Our starting design is a helical minibinder of 93 residues, which lays its first and third helices against a galectin, a member of a family of sugar-binding proteins.

Here is the target: LSFLLSNPDLPFKIVPYKLPVSLSVGSCVIIKGTPIDSSINEPQLQVDFYTEMNEDSEIAFHLRVHLGRRVVMNSREFGIWMLEENLHYVPFEDGKPFDLRIYVCHNEYEVKVNGEYIYAFVHRIPPSYVKMIQVWRDVSLDSVLVNNGRR

And here is the starting design: DDDDDDDDDEYRERLRRVLRTVVEQYTEFLDRFARRNPEQREKVRRFKRLLKRLFRRGDFPRLLELLREFGEHPDDDNHPALERLMDRAIEED

A model of the two together, with the target as the first chain:
């Protein structure tokens, strides 16, 4: 029990959470957390794949969950938000842990939540340009891991 | 003789194609805004015409500047910021 209290890897991550990454075809981004209602407004969860280590850089893949309403996916290119892609199936619930997996495939990001495929987002910016992942908003974040598929 | 195997030509055409669709998306938002705010209808019409003109003329630097000020999720009721953007853009035109 005491060794758990001294473990620098606490059971949650401070949000907003930024993780430097390197992605290629075969990589999988694994995000585990629990949505929380800490907002006066609609609760949201957001994941951004940035091309630089700063929040002003291009966003290769933006995923924003409006709990109870929709999942919005987009990119930010040339400093502007591009074509919005919407999913009106929201597989996230307030207070329920989720396992979000984003697989980097040749032509798209394949998005799975709790083992269920929910969407394929066709690449707009090559995944190899992604340098940072940020997870933020109304979420209690357990972990963000990148499995690069090496064998 | 036009040399069209240049990567810059392909990039420019891809950008133009994407911007056409992005401008259409923004004009659809502006139409919804005008329906909710009938008193702004003429201002919206002038602003939409400006965006479309900039696209047709290929003035992408100015078009991008204006689109950057929109921000994400134009479905918000961020009414005063949009009005100020339109006012400035029309005035500067």
């Amino acid at each position: 029990l005491s060794f758990l209290l001294s473990n620098p890897d606490l059971p949650f991550k401070i949000v907003p959470y930024k993780l430097p990454v390197s992605l290629s075809v075969g990589s999988c981004v694994i995000i585990k957390g629990t949505p929380i209602d800490s907002s006066i407004n609609e609760p949201q969860l957001q994941v951004d794949f940035y091309t630089e280590m700063n929040e002003d850089s291009e966003i290769a893949f933006h995923l924003r969950v409006h709990l109870g309403r929709r999942v919005v996916m987009n990119s930010r290119e040339f400093g502007i938000w591009m074509l919005e892609e919407n999913l009106h199936y929201v597989p996230f619930e307030d207070g329920k842990p989720f396992d979000l997996r984003i697989y980097v495939c040749h032509n798209e990001y394949e998005v799975k939540v709790n083992g269920e495929y929910i969407y394929a987002f066709v690449h707009r910016i090559p995944p190899s340009y992604v340098k940072m992942i940020q997870v933020w908003r109304d979420v209690s974040l357990d972990s963000v891991l990148v499995n690069n598929g090496r064998r | 003789d036009d040399d069209d195997d240049d990567d810059d030509d392909e990039y420019r055409e891809r950008l133009r194609r994407v911007l056409r669709t992005v401008v259409e998306q923004y004009t659809e938002f502006l139409d919804r805004f005008a329906r909710r705010n009938p008193e702004q209808r003429e201002k919206v019409r002038r602003f939409k015409r400006l965006l479309k003109r900039l696209f047709r003329r290929g003035d992408f630097p100015r078009l991008l500047e204006l689109l950057r000020e929109f921000g994400e999720h134009p479905d918000d009721d961020n009414h005063p910021a949009l009005e100020r953007l339109m006012d400035r853009a029309i005035e500067e035109d």

On helix 1, the binder's Tyr11 and Leu15 rest against target Phe78, Val18 and Val22 cover target Met82, and Arg14 forms a salt bridge with target Glu77. On helix 3, Leu64, Leu67 and Arg68 gather around target Ile80. Every structure and outcome we discuss is computed, and none is measured.

We begin with aspartate 7 to glycine, glycine 71 to serine and aspartate 75 to histidine. Asp7 has no lasting contact, Gly71 grazes target Trp81, and Asp75, in a loop, grazes target Arg70. This variant shows better predicted binding, so all three mutations carry forward. Ser71 sits against target Ile80 and Trp81 and hydrogen-bonds to the tryptophan's backbone. The pose shifts, and binder Glu72 lets go of target His62 and Arg64. The new hydroxyl plausibly helps, though we cannot separate it from its companions.

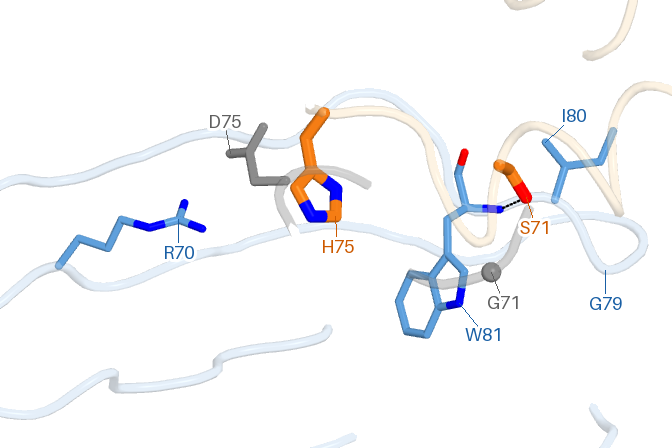
Aspartate 75 to histidine and glycine 71 to serine near target Arg70, Ile80 and Trp81, with old side chains gray, new ones orange and target residues blue. Dashes in these pictures mark polar contacts in a single prediction; the text follows the consensus of the predictions, so the two can differ.

Next come glutamate 10 to leucine, arginine 14 to glycine, leucine 15 to methionine and arginine 68 to lysine. Glu10 brushes target Tyr129, the others all contact target Phe78, and Arg14 now pairs with target Glu58 and Glu77. If these go ahead, the best design so far is expected to remain by far the better binder. The mutant has no reliable pose, perhaps partly because glycine removes the salt bridges and loosens the helix.

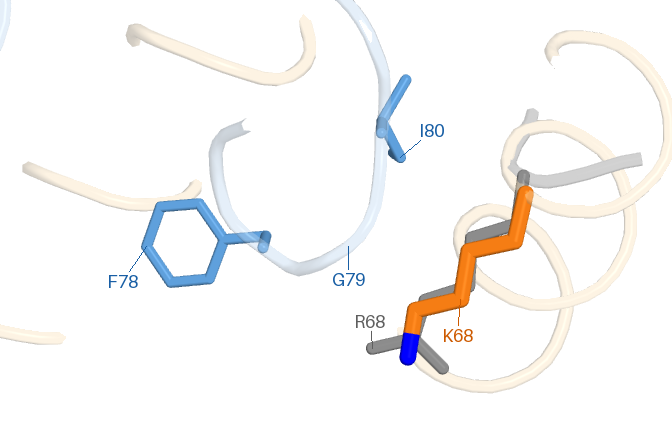
Arginine 68 to lysine, beside target Phe78, Gly79 and Ile80.

Now take arginine 14 to isoleucine with serine 71 to asparagine, replacing the partners of the target's glutamates and its Trp81 backbone. The predicted consequence is that binding worsens greatly. No dependable pose emerges, and disturbing either polar contact could be responsible.

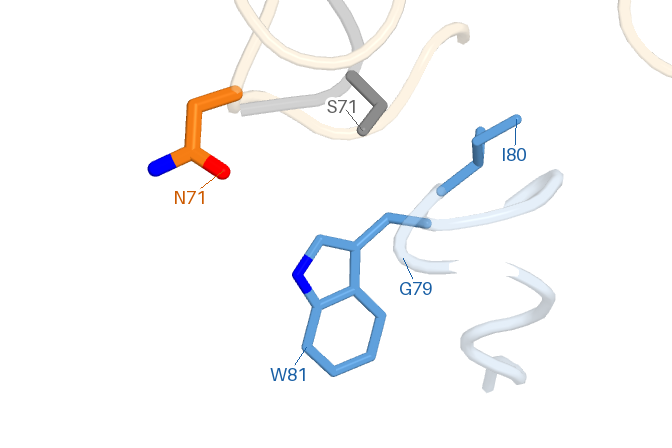
Serine 71 to asparagine, laid onto the earlier pose by target Gly79, Ile80 and Trp81.

Another mutant combines glutamate 10 to alanine, valine 18 to glutamate, glutamine 25 to glutamate and serine 71 to lysine. On the target, Glu10 skims Tyr129, Val18 nestles among Glu77, Phe78 and Met82, Gln25 meets Leu83, and Ser71 holds Trp81. The mutant is predicted to bind far less avidly than the best design so far. Its placement is uncertain, but a negative charge at 18, in a greasy spot beside a target glutamate, is a reasonable suspect.

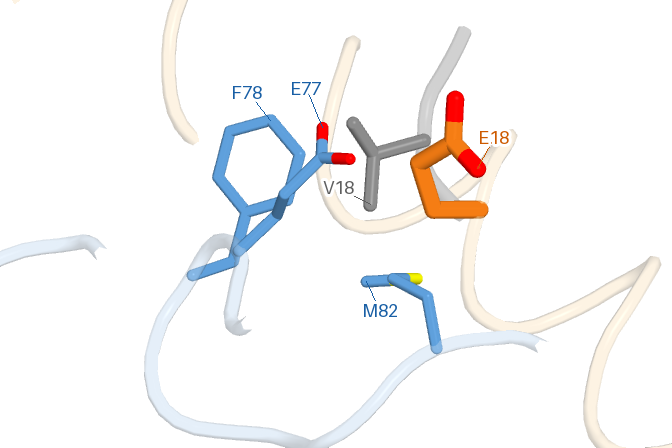
Valine 18 to glutamate, among target Glu77, Phe78 and Met82.

Consider tyrosine 11 to methionine, valine 18 to methionine, threonine 21 to valine and arginine 68 to leucine. Tyr11 and Val18 lean on target Phe78, Arg68 hydrogen-bonds to its backbone, and Thr21 just reaches target Met82. This variant shows much poorer modelled binding. With no trustworthy pose, crowding at 18 is only a guess.

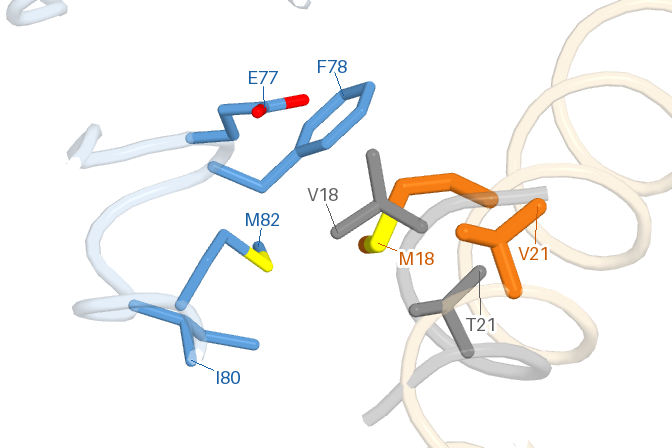
Valine 18 to methionine and threonine 21 to valine, near target Glu77, Phe78 and Met82.

Leucine 15 to phenylalanine comes alone, at a position facing target Phe78. If it goes ahead, the best design so far is predicted to stay the better binder. Phe15 meets the same ring, so the contacts do not explain the loss.

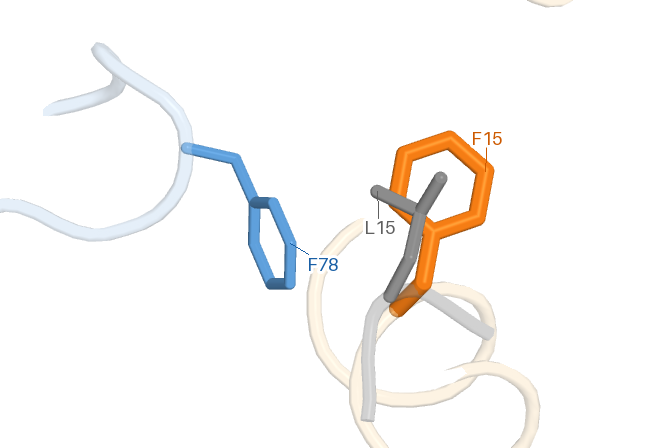
Leucine 15 to phenylalanine, against target Phe78.

Glutamate 91 to alanine takes us to helix 4, and a residue with no regular partner on the target. Here computed binding holds about level. Alanine finds no partner either, which probably explains it, and Glu91 stays.

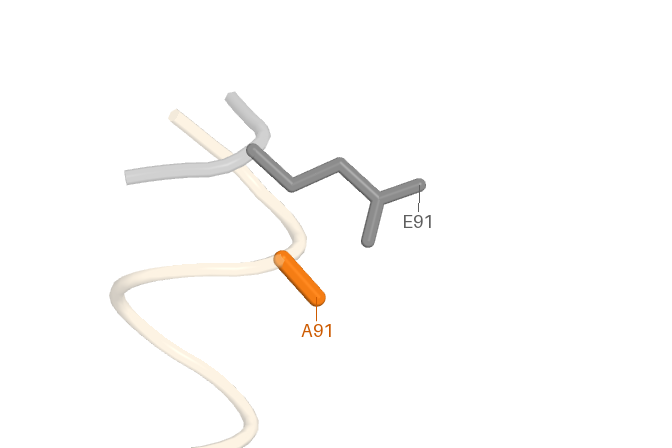
Glutamate 91 to alanine, with no target residue near enough to draw.

Glutamate 72 to glutamine alters a helix 3 residue that now only skims target Trp81. We expect this mutant to bind much as the best design so far does. Gln72 makes no persistent contact, suggesting that the charge matters little in this pose, and we leave the mutation behind.

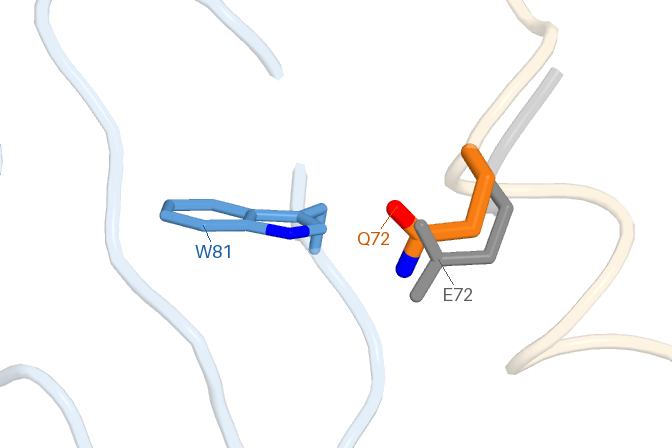
Glutamate 72 to glutamine, near target Trp81.

Back on helix 1, we have arginine 14 to tyrosine and leucine 19 to methionine. Arg14 bridges to target Glu58 and Glu77, while Leu19 lightly touches target Ile80. The variant shows far poorer predicted binding. It has no convincing pose, possibly because neutral tyrosine cannot replace the charge pairing.

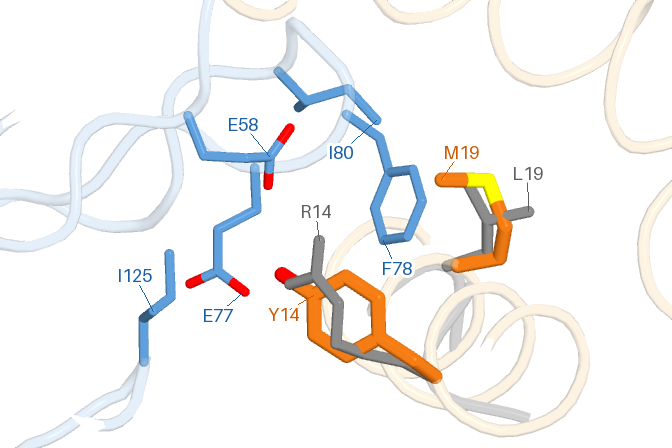
Arginine 14 to tyrosine and leucine 19 to methionine, laid onto the earlier pose by target Glu58, Glu77, Phe78 and Ile80.

Then come tyrosine 11 to arginine, leucine 15 to phenylalanine, arginine 57 to glutamate and leucine 64 to histidine. Tyr11 and Leu15 touch target Phe78, Leu64 touches target Ile80, and Arg57, on helix 2, has no stable contact. If these go ahead, the best design so far is predicted to be outperformed, so we keep all four. Arg11 and Phe15 still meet target Phe78. His64 retains its predecessor's contact and hydrogen-bonds to the target's Phe78 backbone, as Arg68 gives that bond up. Histidine's ability to both pack and bond may help. Notice that Phe15 was unfavorable alone, so it may be a passenger, or depend on its new neighbors.

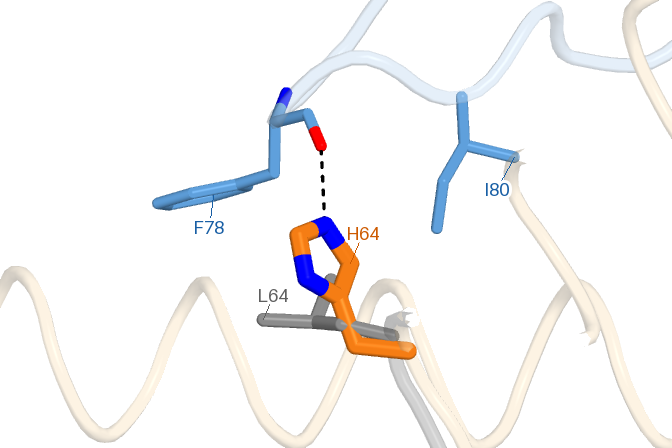
Leucine 64 to histidine, beside target Phe78 and Ile80.

Valine 22 to alanine shortens a helix 1 side chain lying against target Ile80 and Met82. The computed result is that binding improves, and alanine is adopted. Ala22 keeps target Met82, Thr21 now settles against it too, and Gln25 gains a hydrogen bond to the target's Leu83 backbone. The smaller residue probably lets the helix sit closer.

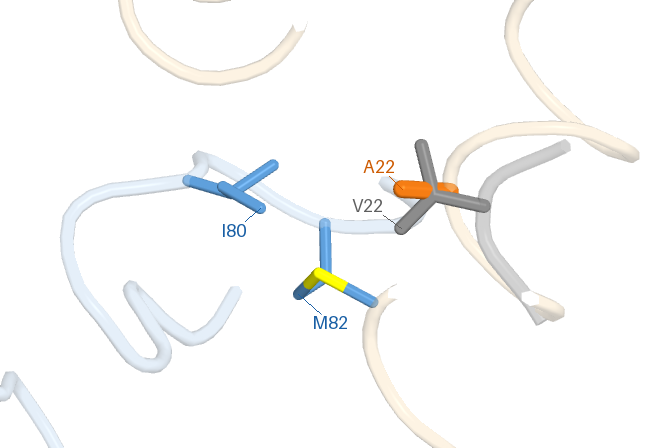
Valine 22 to alanine, by target Ile80 and Met82.

Now try arginine 11 to alanine with glutamate 72 to aspartate. Arg11 touches target Phe78 and currently forms a salt bridge with target Glu58, while Glu72 grazes target Trp81. The mutant is expected to bind about as avidly as the best design so far, and is set aside. Ala11 loses the bridge and hardly reaches the ring, and Asp72 stays marginal, so those contacts seem dispensable.

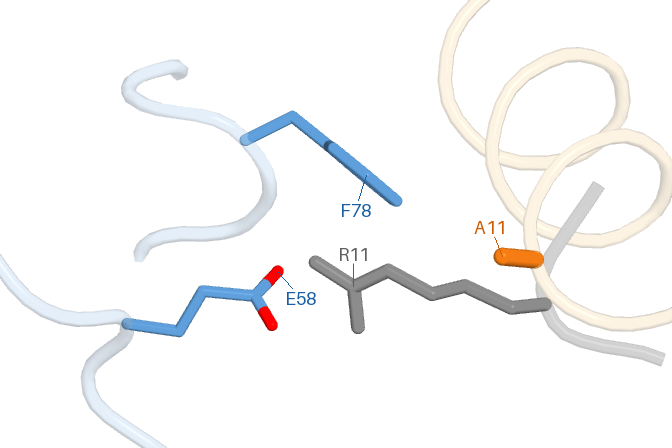
Arginine 11 to alanine, near target Glu58 and Phe78.

Arginine 11 to tryptophan replaces that same arginine, this time with serine 71 to methionine, where serine bonds to the target's Trp81 backbone. This variant shows roughly unchanged predicted binding and is not kept. Trp11 lies against target Phe78, and Met71 loses the hydrogen bond. Meanwhile binder Glu72 engages target Arg64 and Trp81, and binder His73 meets target Val72, which may compensate.

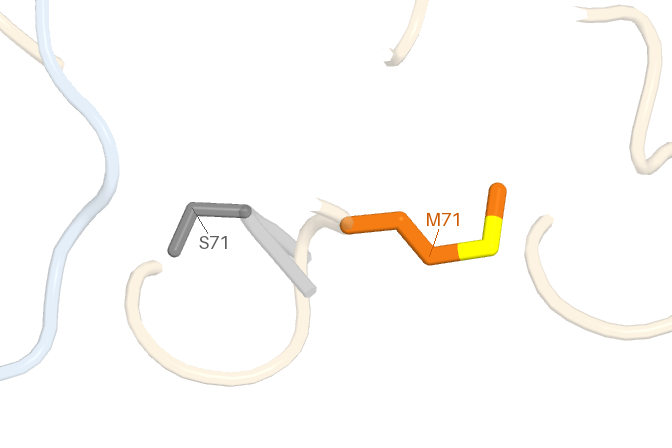
Serine 71 to methionine, with the old binder laid onto the new pose and no target residue near enough to draw.

Next are arginine 14 to glutamine and arginine 68 to histidine. Arg14 pairs with the target's glutamates, and Arg68 lies over target Gly79. If these go ahead, the best design so far is expected to remain the stronger binder. Gln14 still touches target Phe78 but has no salt bridges, while His68 hydrogen-bonds to the target's Gly79 backbone. The missing charge at 14 seems the likelier cost.

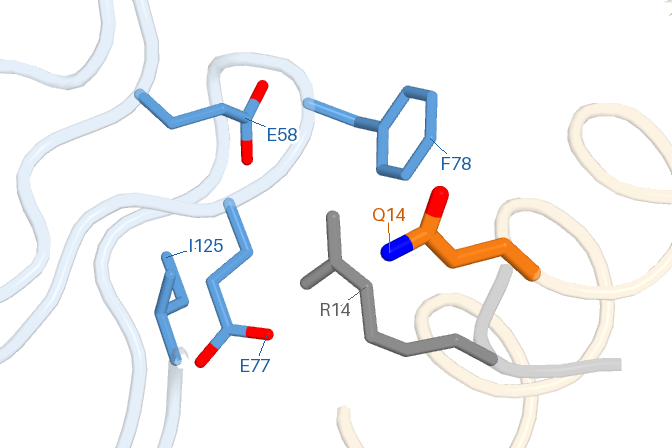
Arginine 14 to glutamine, among target Glu58, Glu77 and Phe78.

Take glutamine 25 to isoleucine with arginine 68 to valine. Gln25 hydrogen-bonds along the target backbone from Trp81 to Leu83, and Arg68 still covers target Gly79. Here predicted binding improves, and both mutations carry forward. Ile25 gives up those bonds but stays against target Met82 and Leu83, Val68 keeps the glycine contact, and Ala22 now reaches target Ile80. A nonpolar side chain at 25 may suit these greasy neighbors because it sheds water more cheaply, though neither mutation is tested alone.

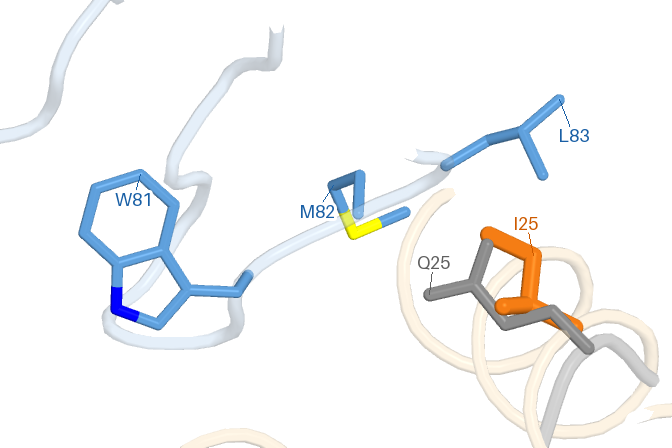
Glutamine 25 to isoleucine, alongside target Trp81, Met82 and Leu83.

We turn to valine 18 to isoleucine, alanine 22 to isoleucine and histidine 64 to leucine. Val18 and Ala22 share target Met82, and His64 bonds to the target's Phe78 backbone. The mutant is predicted to bind much less avidly than the best design so far. It cannot be placed with confidence. Earlier designs accommodate Leu64, so added bulk on helix 1 is the more natural suspect.

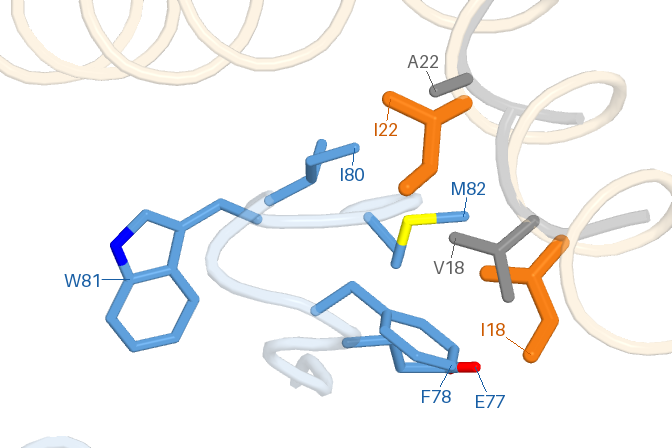
Valine 18 and alanine 22 to isoleucine, laid onto the earlier pose by target Phe78, Ile80 and Met82.

Glutamate 10 to alanine and glutamate 72 to glutamine neutralize residues that now lack any consistent target contact. The variant shows essentially unchanged computed binding and is not adopted. Ala10 stays clear and Gln72 only brushes target Trp81, so both appear peripheral.

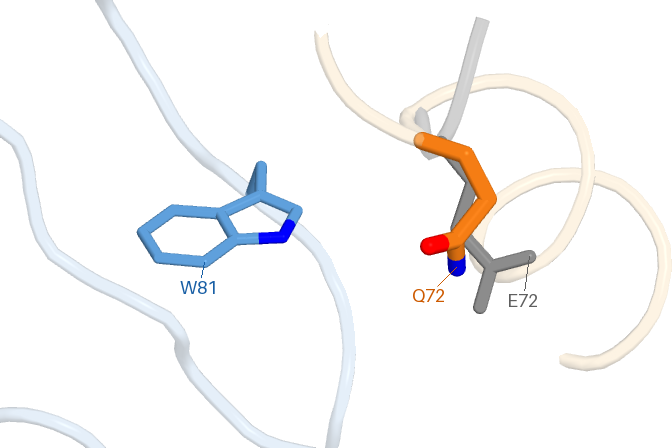
Glutamate 72 to glutamine, beside target Trp81.

The best design overall, then, is the one that gains Ile25 and Val68, and it is predicted to bind far better than the start, with a confidently modelled interface. It also carries Gly7, Arg11, Phe15, Ala22, Glu57, His64, Ser71 and His75.

Here is its sequence: DDDDDDGDDERRERFRRVLRTAVEIYTEFLDRFARRNPEQREKVRRFKRLLKRLFREGDFPRLHELLVEFSEHPHDDNHPALERLMDRAIEED

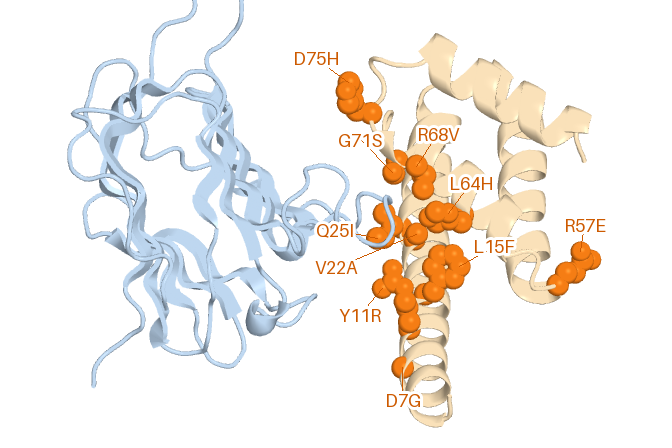
The whole final complex, with the target pale blue, the binder pale orange and side chains that differ from the start as orange spheres.

So what does this target want? The predictions favor a binder that fits closely around the target loop from Glu77 to Leu83. On helix 1, they favor arginine at 14 for target Glu58 and Glu77, then a nonpolar row along target Phe78, Ile80, Met82 and Leu83: compact valine at 18, small alanine at 22 and isoleucine at 25. Tyr26, His64 and Ser71 supply hydrogen bonds to the loop's backbone, while Leu67 and Val68 cover target Ile80 and Gly79. Binder positions 10, 11, 72 and 91 look permissive.

The predictions argue against removing the positive charge at 14, putting charge or bulk at 18, and enlarging 22. Of those warnings, only the preference for a small residue at 22 rests on a single mutation, and the others are inferred from mutants with several changes at once.